The target is a CDC48 N-terminal subdomain domain-containing protein from Thermoprotei.

Target sequence: MYVVSEKAAEEGKKRDIKALVAVIPPATQLRKREGPKVKERRIRVRLKPDIKEGELHISPSLAQELSIKEVAELSVPGKKKMRFKAVLDDKVPVNEVWVSEEVMKERGVADNTLATVRGA

Starting nanobody, numbered sequentially: QVQLQESGGGLVQAGGSLRLSCAKSGRTSSNNNMGWFRQAPGKEREFVAAIWWDDGPTNYADSVKGRFTILRDKGMNTAYLQMNSLEPEDTAVYYCAADGGVLDDDESYKFWGQGTQVTVSS

Modelled complex:
């Protein structure tokens, strides 16, 4: 007789939003983005030659959703986290952030790399 | 070419305050941020605080938030680091830096001062 898996279901209730939620209803996802915790989003990093070093350009709607005001933190897998001045820019697609081509190439980050952005 | 000169370091008792200055001279670059970094003996240089010169956003390392304040005076062409509630762990050489491509990455800053020693005694 096996008594398994009930313990795994209870672990899922303590959590992050993007988590693969087993049996836990999406209530954790619903409250995830408006809570006191720092919100973040997976996005594509685009490298632009005319973006100033030290700046990260972001759509106003994404910045508002993530509560990003003055400084953004970019997390690229395999790299140290990077902080930039957040610049609201209507030209930026909601699923992208734009950063200096020169700065990011020096750090080995390719155009269109998948990363995570949050307020800092 | 930007030149940076720190001053204001010294010996202070724990709980005390110091104000560091970083005078900027020479030609301003296209990047308009300035930062403070520090290096304690046997440790790597670490980010302390930064400010964007023209419009003033600031950012701080978690270890100094609420205790340190970065300021600038555009007329005097000088940045300051006001350090309050100093702890022995704040003992380090403090460096002023300018024109960072990544705010909290010392390797991205193009210009550096010579450093000023801050020693916090227990």
């Amino acid at each position: 007789m096996y008594v398994v898996s009930e313990k795994a279901a209870e672990e899922g209730k303590k959590r992050d939003i993007k988590a693969l939620v087993a049996v836990i209803p999406p209530a954790t996802q619903l409250r995830k983005r408006e809570g006191p915790k720092v919100k973040e989003r997976r996005i594509r990093v685009r490298l632009k030659p005319d973006i100033k070093e030290g700046e990260l350009h972001i759509s106003p709607s994404l910045a508002q959703e993530l509560s990003i005001k003055e400084v953004a933190e970019l997390s690229v897998p395999g790299k140290k986290k990077m902080r930039f001045k957040a610049v609201l820019d209507d030209k930026v697609p909601v699923n992208e952030v734009w950063v200096s081509e020169e700065v990011m190439k020096e750090r080995g980050v390719a155009d269109n790399t998948l990363a995570t952005v949050r307020g800092a | 070419q930007v030149q940076l000169q720190e001053s204001g370091g010294g010996l202070v008792q724990a709980g005390g305050s110091l104000r560091l200055s970083c005078a900027k001279s020479g030609r301003t670059s296209s990047n308009n941020n300035m930062g403070w970094f520090r290096q304690a003996p046997g440790k790597e240089r670490e980010f302390v605080a930064a400010i964007w010169w023209d419009d003033g956003p600031t950012n701080y390392a978690d270890s100094v938030k609420g205790r340190f304040t970065i300021l600038r005076d555009k007329g005097m062409n000088t940045a300051y680091l006001q350090m309050n509630s100093l702890e022995p762990e704040d003992t380090a050489v403090y460096y002023c830096a300018a024109d960072g491509g990544v705010l909290d990455d010392d390797e991205s800053y193009k210009f550096w001062g010579q450093g000023t020693q801050v020693t916090v005694s227990s």

All structures and outcomes here come from computation, not experiment.

Problem: Is a candidate with glutamate in place of Trp52 and tryptophan in place of Asp55, both in CDR2, an improvement over the starting baseline?

Solution: No, it is predicted to be a large step backward. In the baseline, Trp52 rests against the target's Phe84 and Lys85, and Asp55 forms a salt bridge with that lysine. The candidate cannot be placed reliably, perhaps because it gives up both an aromatic surface and a well-placed charge.

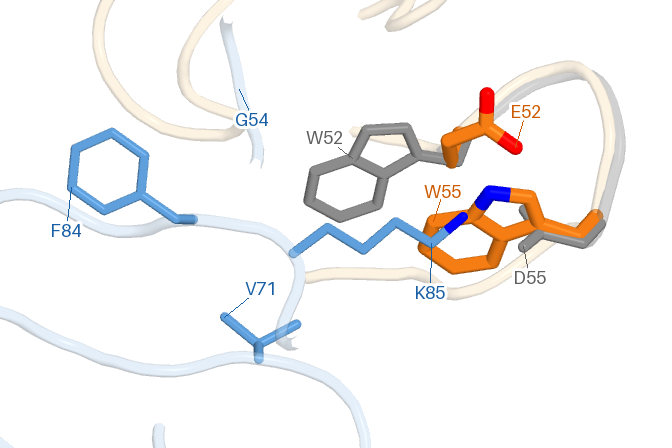
Glu52 and Trp55 overlaid on the baseline pose near target Phe84 and Lys85, with old side chains gray, new ones orange and target residues blue. Here and below, any dashes link polar atoms that lie close in one sampled model; the text counts only contacts that most of the models share.

Problem: Do valine in place of Leu103 and glutamate in place of Lys110, both in CDR3, favour or disfavour binding?

Solution: They are predicted to disfavour it. Val103 keeps the backbone hydrogen bond to target Arg83 and adds contact with Phe84. However, Glu110 loses the lysine's salt bridge to target Glu53, which the binder's Asn31 also stops touching. The charge reversal is the likelier cause, though it is not tested alone.

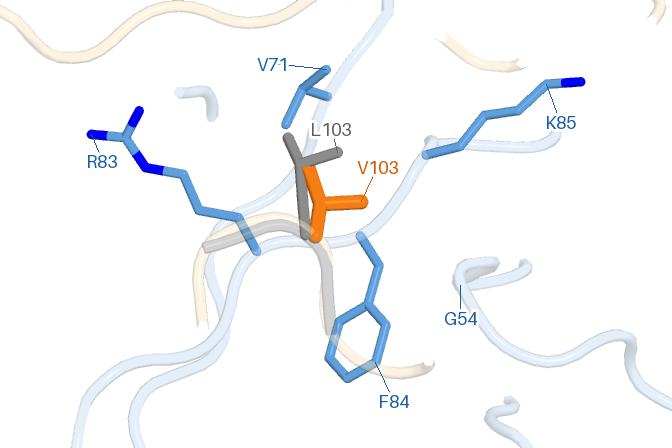
Valine in place of Leu103, beside target Arg83 and Phe84.

Problem: Do isoleucine in place of Asn59 in CDR2 and asparagine in place of Gly101 in CDR3 make a better binder?

Solution: No, a much worse one is predicted, with no dependable pose. Baseline Asn59 lies against target Val71 and hydrogen-bonds to Arg83, which an isoleucine side chain cannot do. Gly101 bonds backbone to backbone with target Gly54, an approach that may leave little room for a side chain.

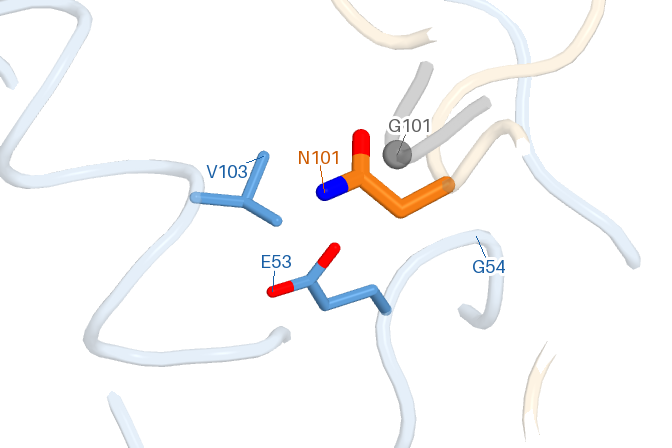
Asparagine in place of Gly101, overlaid on the baseline pose near target Glu53 and Gly54.

Problem: Do lysine in place of Pro57 and tyrosine in place of Asn59, both in CDR2, compromise recognition?

Solution: No, predicted recognition is essentially unaffected. Lys57 leans on target Glu70 as proline does. Tyr59 preserves the contacts with target Val71 and Arg83, hydrogen bond included, and reaches Ala120. That gain may be offset elsewhere, as binder Asn31 leaves target Glu53 and framework Tyr60 loses its backbone hydrogen bond to Arg83. The baseline stays.

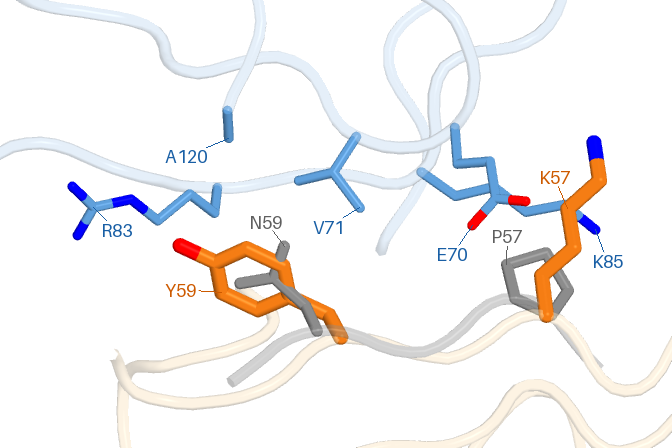
Lys57 and Tyr59 with target Glu70, Val71, Arg83 and Ala120.

Problem: Do tyrosine in place of Asn31 in CDR1 and glutamate in place of Val102 in CDR3 improve on the baseline?

Solution: No, the prediction is a major step backward, and the pose is uncertain. Baseline Asn31 touches target Glu53, while Val102 nestles against Met82, Phe84 and Arg107. Burying a carboxylate in that largely greasy patch is probably costly despite the arginine, although the bulky tyrosine may contribute.

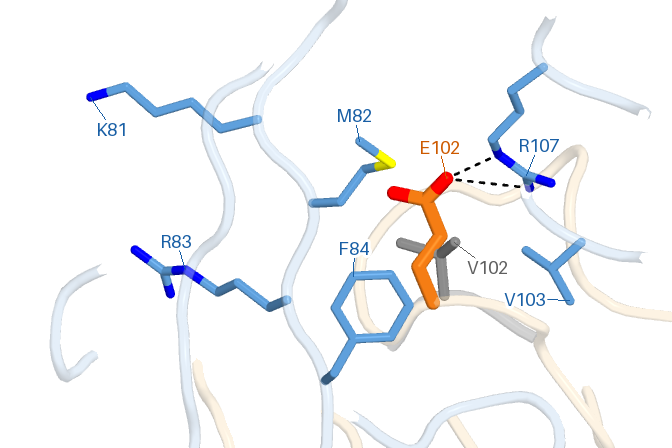
Glutamate in place of Val102, near target Met82, Phe84 and Arg107.

Problem: Does tryptophan in place of both Val102 and Asp104 in CDR3 favour or disfavour binding?

Solution: It strongly disfavours predicted binding, and no convincing arrangement emerges. Tryptophan may be too large for valine's niche. At 104, it cannot reproduce the salt bridge with target Arg83, which the aspartate also packs against and hydrogen-bonds through the arginine's backbone.

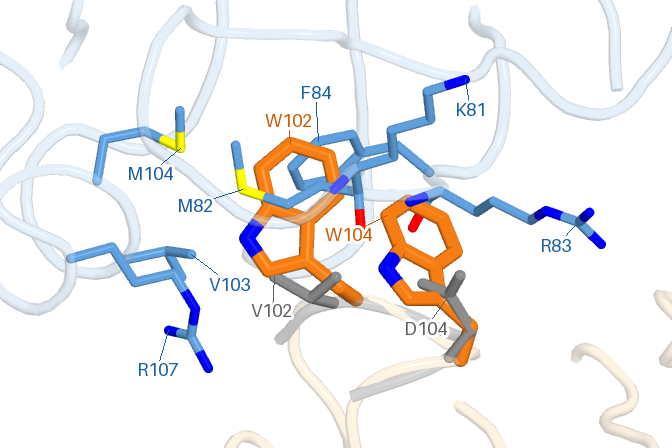
Trp102 and Trp104 overlaid on the baseline pose near target Met82, Arg83 and Phe84.

Problem: Do leucine in place of Trp53 and valine in place of Pro57, both in CDR2, make a better binder?

Solution: Yes, they are predicted to. Neither residue at 53 holds a steady contact with the target. Val57 keeps proline's contact with target Glu70 and adds Lys85, plausibly fitting against the hydrocarbon stems of these charged residues, though an indirect effect of Leu53 remains possible. Both edits enter the baseline.

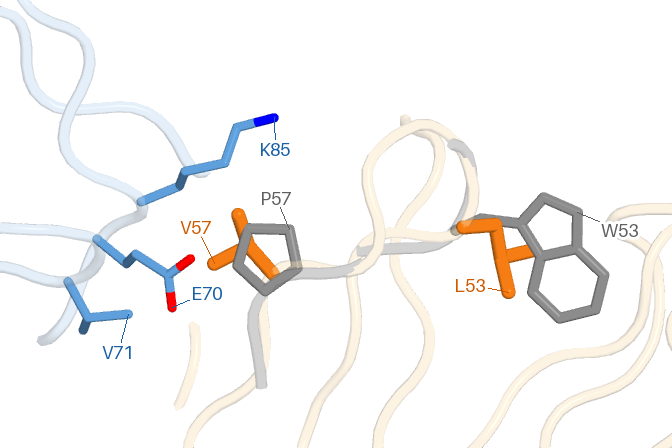
Val57 and Leu53, shown with target Glu70, Val71 and Lys85.

Problem: Do arginine in place of Asn59 in CDR2 and alanine in place of Gly100 in CDR3 compromise recognition?

Solution: Yes, predicted recognition is badly compromised. Arg59 still lies against target Val71 and Arg83, but replaces hydrogen bonds to Arg83 and the Ala120 backbone with a positive charge close to Arg83. Binder Tyr60 and Asp104 also each lose a hydrogen bond to that residue. Ala100, like glycine, only grazes target Glu53 and Gly54, so repulsion is the more evident explanation.

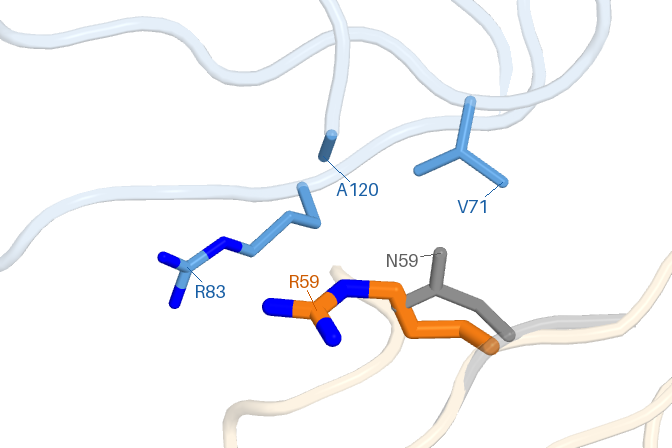
Arginine in place of Asn59, beside target Val71, Arg83 and Ala120.

Problem: Is a candidate with serine in place of Asn31 in CDR1 and asparagine in place of Ser108 in CDR3 an improvement?

Solution: No, it is predicted to fall far behind. Ser31 retains little of the contact with target Glu53, and binder Tyr60 loses its bond to Arg83. Yet Asn108 turns a glancing contact with target Arg107 into a hydrogen bond, and binder Asp54 and Asp105 gain salt bridges to Lys85 and Lys80, respectively. The contacts do not explain so large a drop.

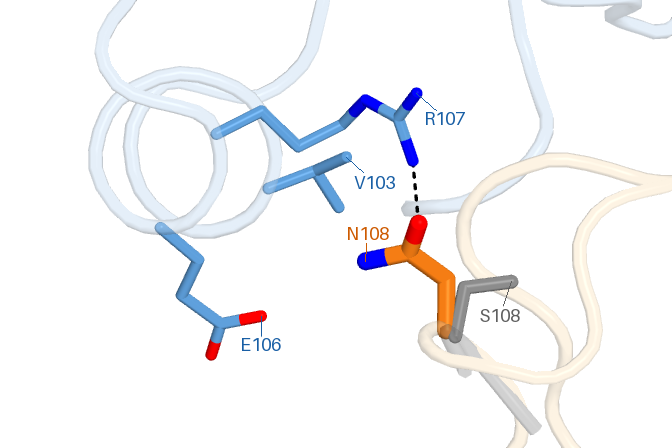
Asparagine in place of Ser108, near target Glu106 and Arg107.

Problem: Do glutamine in place of Asp54 and glycine in place of Thr58, both in CDR2, favour or disfavour binding?

Solution: They are predicted to do neither. Gln54 gives up only a faint contact with target Lys85, and Gly58 brushes Val71 much as threonine does. Both positions appear peripheral, and neither edit is carried forward.

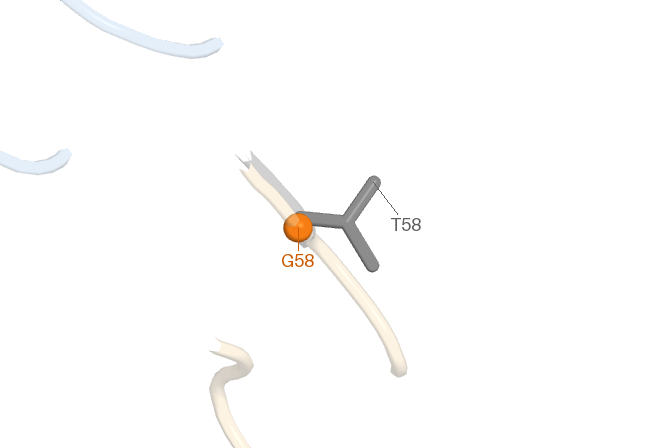
Glycine in place of Thr58, with no target residue close enough to draw.

Problem: Do glycine in place of Asn59 in CDR2 and glutamine in place of Leu103 in CDR3 make a better binder?

Solution: No, a far worse one is expected, without a trustworthy pose. In the baseline, both residues cover target Val71 and hydrogen-bond to Arg83. Glycine removes one side chain and glutamine makes the other polar, which probably undermines that shared packing.

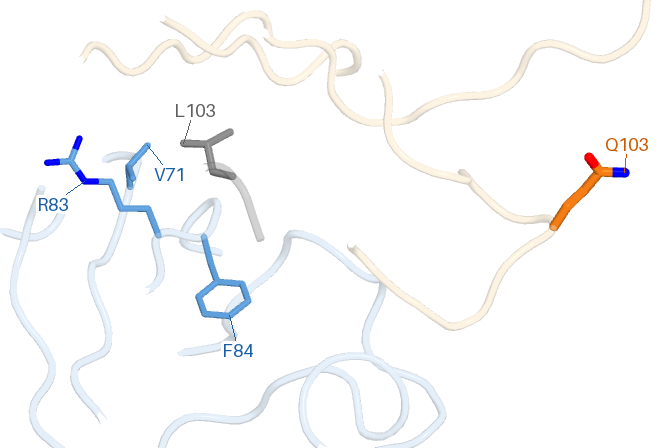
Glutamine in place of Leu103, overlaid on the baseline pose near target Val71, Arg83 and Phe84.

Problem: Do lysine in place of Val57 in CDR2 and leucine in place of Val102 in CDR3 compromise recognition?

Solution: Yes, severely, according to the prediction, and the binder finds no settled position. Baseline Val57 contacts target Glu70 and Lys85, and Val102 fits against Met82, Phe84 and Arg107. Lys57 is tolerated in an earlier candidate, so suspicion falls on leucine being too long, though the surrounding sequences differ.

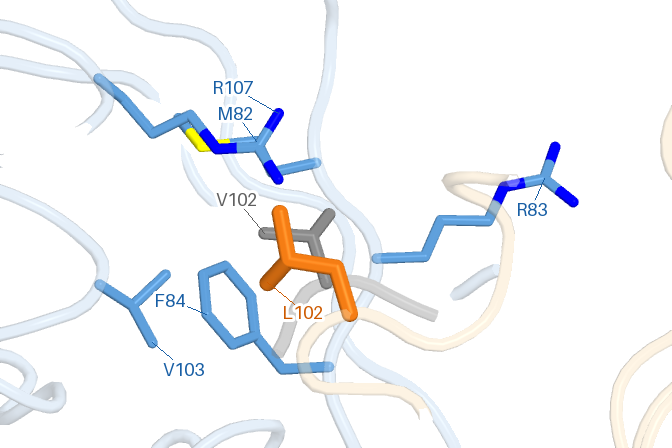
Leucine in place of Val102, near target Met82, Phe84 and Arg107.

Problem: Do phenylalanine in place of Trp52 and glycine in place of Thr58, both in CDR2, improve on the baseline?

Solution: Yes, an improvement is predicted. Phe52 keeps tryptophan's packing against target Lys85 but not Gly54, while Gly58 skims Glu70 as well as Val71. The pose shifts, and framework Asp62 gains a salt bridge to target Arg83. The smaller side chains may permit this reseating. Gly58 belongs to an earlier neutral pair, which hints at a role for Phe52 without isolating it. Both edits join the baseline.

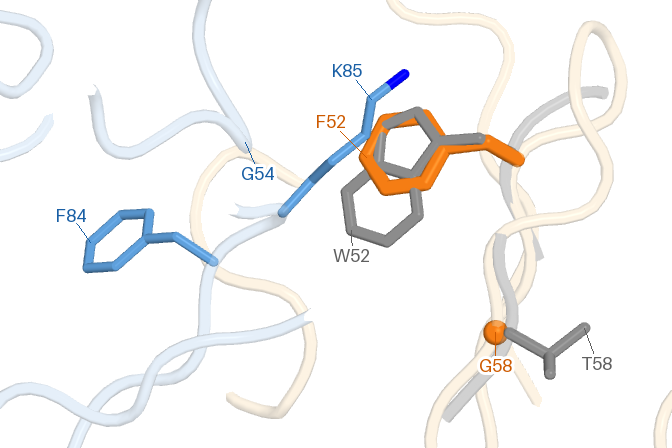
Phe52 and Gly58, shown with target Gly54, Phe84 and Lys85.

Problem: Do glutamate in place of Asp104 and tyrosine in place of Glu107, both in CDR3, favour or disfavour binding?

Solution: They sharply disfavour predicted binding. Glu104 still touches target Arg83 and bonds to its backbone, but the salt bridge disappears, suggesting that length matters as well as charge. Tyr107 loses a marginal contact with target Arg107. The pose moves too, breaking binder Asp62's bridge to Arg83 and Asn59's bond to Ala120.

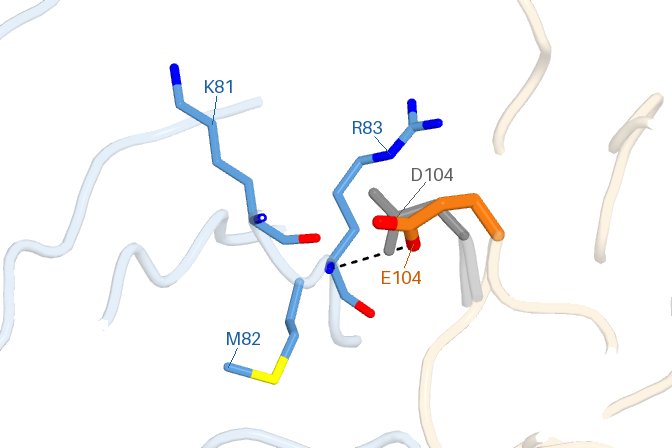
Glutamate in place of Asp104, beside target Lys81, Met82 and Arg83.

Problem: Do aspartate in place of Asn59 in CDR2 and tryptophan in place of Gly101 in CDR3 make a better binder?

Solution: No, the prediction is much worse, and the placement is unreliable. Aspartate might suit target Arg83, but lacks the amide hydrogens with which Asn59 probably bonds to the Ala120 backbone. Tryptophan likely obstructs Gly101's close approach to target Gly54.

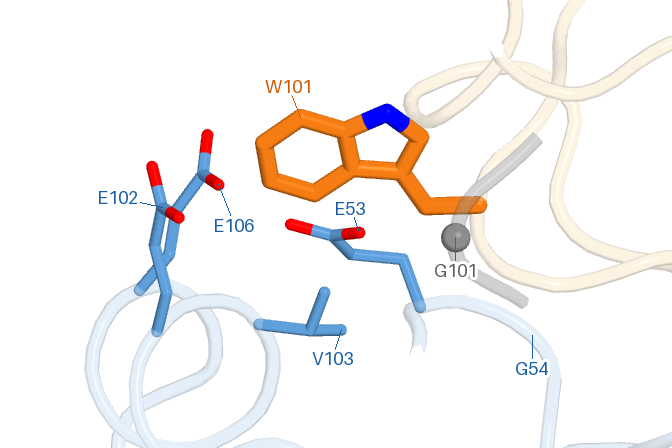
Tryptophan in place of Gly101, overlaid on the baseline pose near target Glu53, Gly54 and Val103.

The best design carries Phe52, Leu53, Val57 and Gly58. It is predicted to bind far better than the starting nanobody, with a confidently modelled interface.

Its sequence is: QVQLQESGGGLVQAGGSLRLSCAKSGRTSSNNNMGWFRQAPGKEREFVAAIFLDDGVGNYADSVKGRFTILRDKGMNTAYLQMNSLEPEDTAVYYCAADGGVLDDDESYKFWGQGTQVTVSS

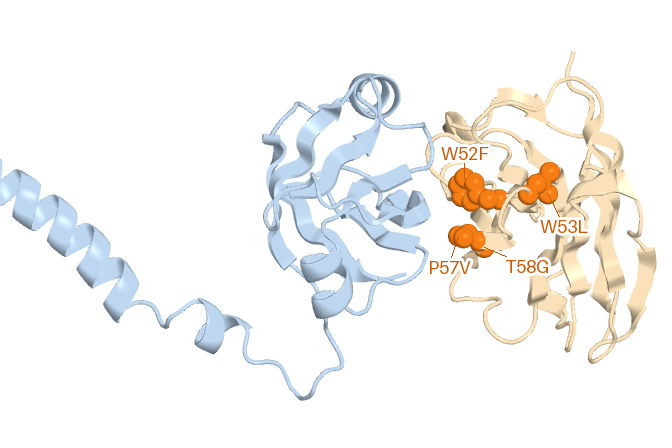
The final complex, with the target pale blue, the binder pale orange and side chains that differ from the start as orange spheres.

The predictions favour a binder organised around the target's strand from Met82 to Lys85. Target Arg83 is central, with salt bridges from Asp104 and Asp62, backbone hydrogen bonds from Leu103 and Tyr60, and a hydrogen bond from a neutral polar residue at 59, either asparagine or apparently tyrosine. Nonpolar packing comes from a compact valine at 102 against target Met82 and Phe84, and leucine at 103 against Val71 and Phe84. Target Lys85 suits an aromatic ring at 52, valine at 57 and aspartate at 55. Binder Gly101 meets target Gly54, Asp105 pairs with Arg107, and Asn31 and Lys110 hold Glu53.

Since every edit is tested in a pair, the warnings are inferences. The predictions argue against a side chain at 101, extra bulk or charge at 102, a longer residue at 104, a positive charge at 59 and an acid at 110.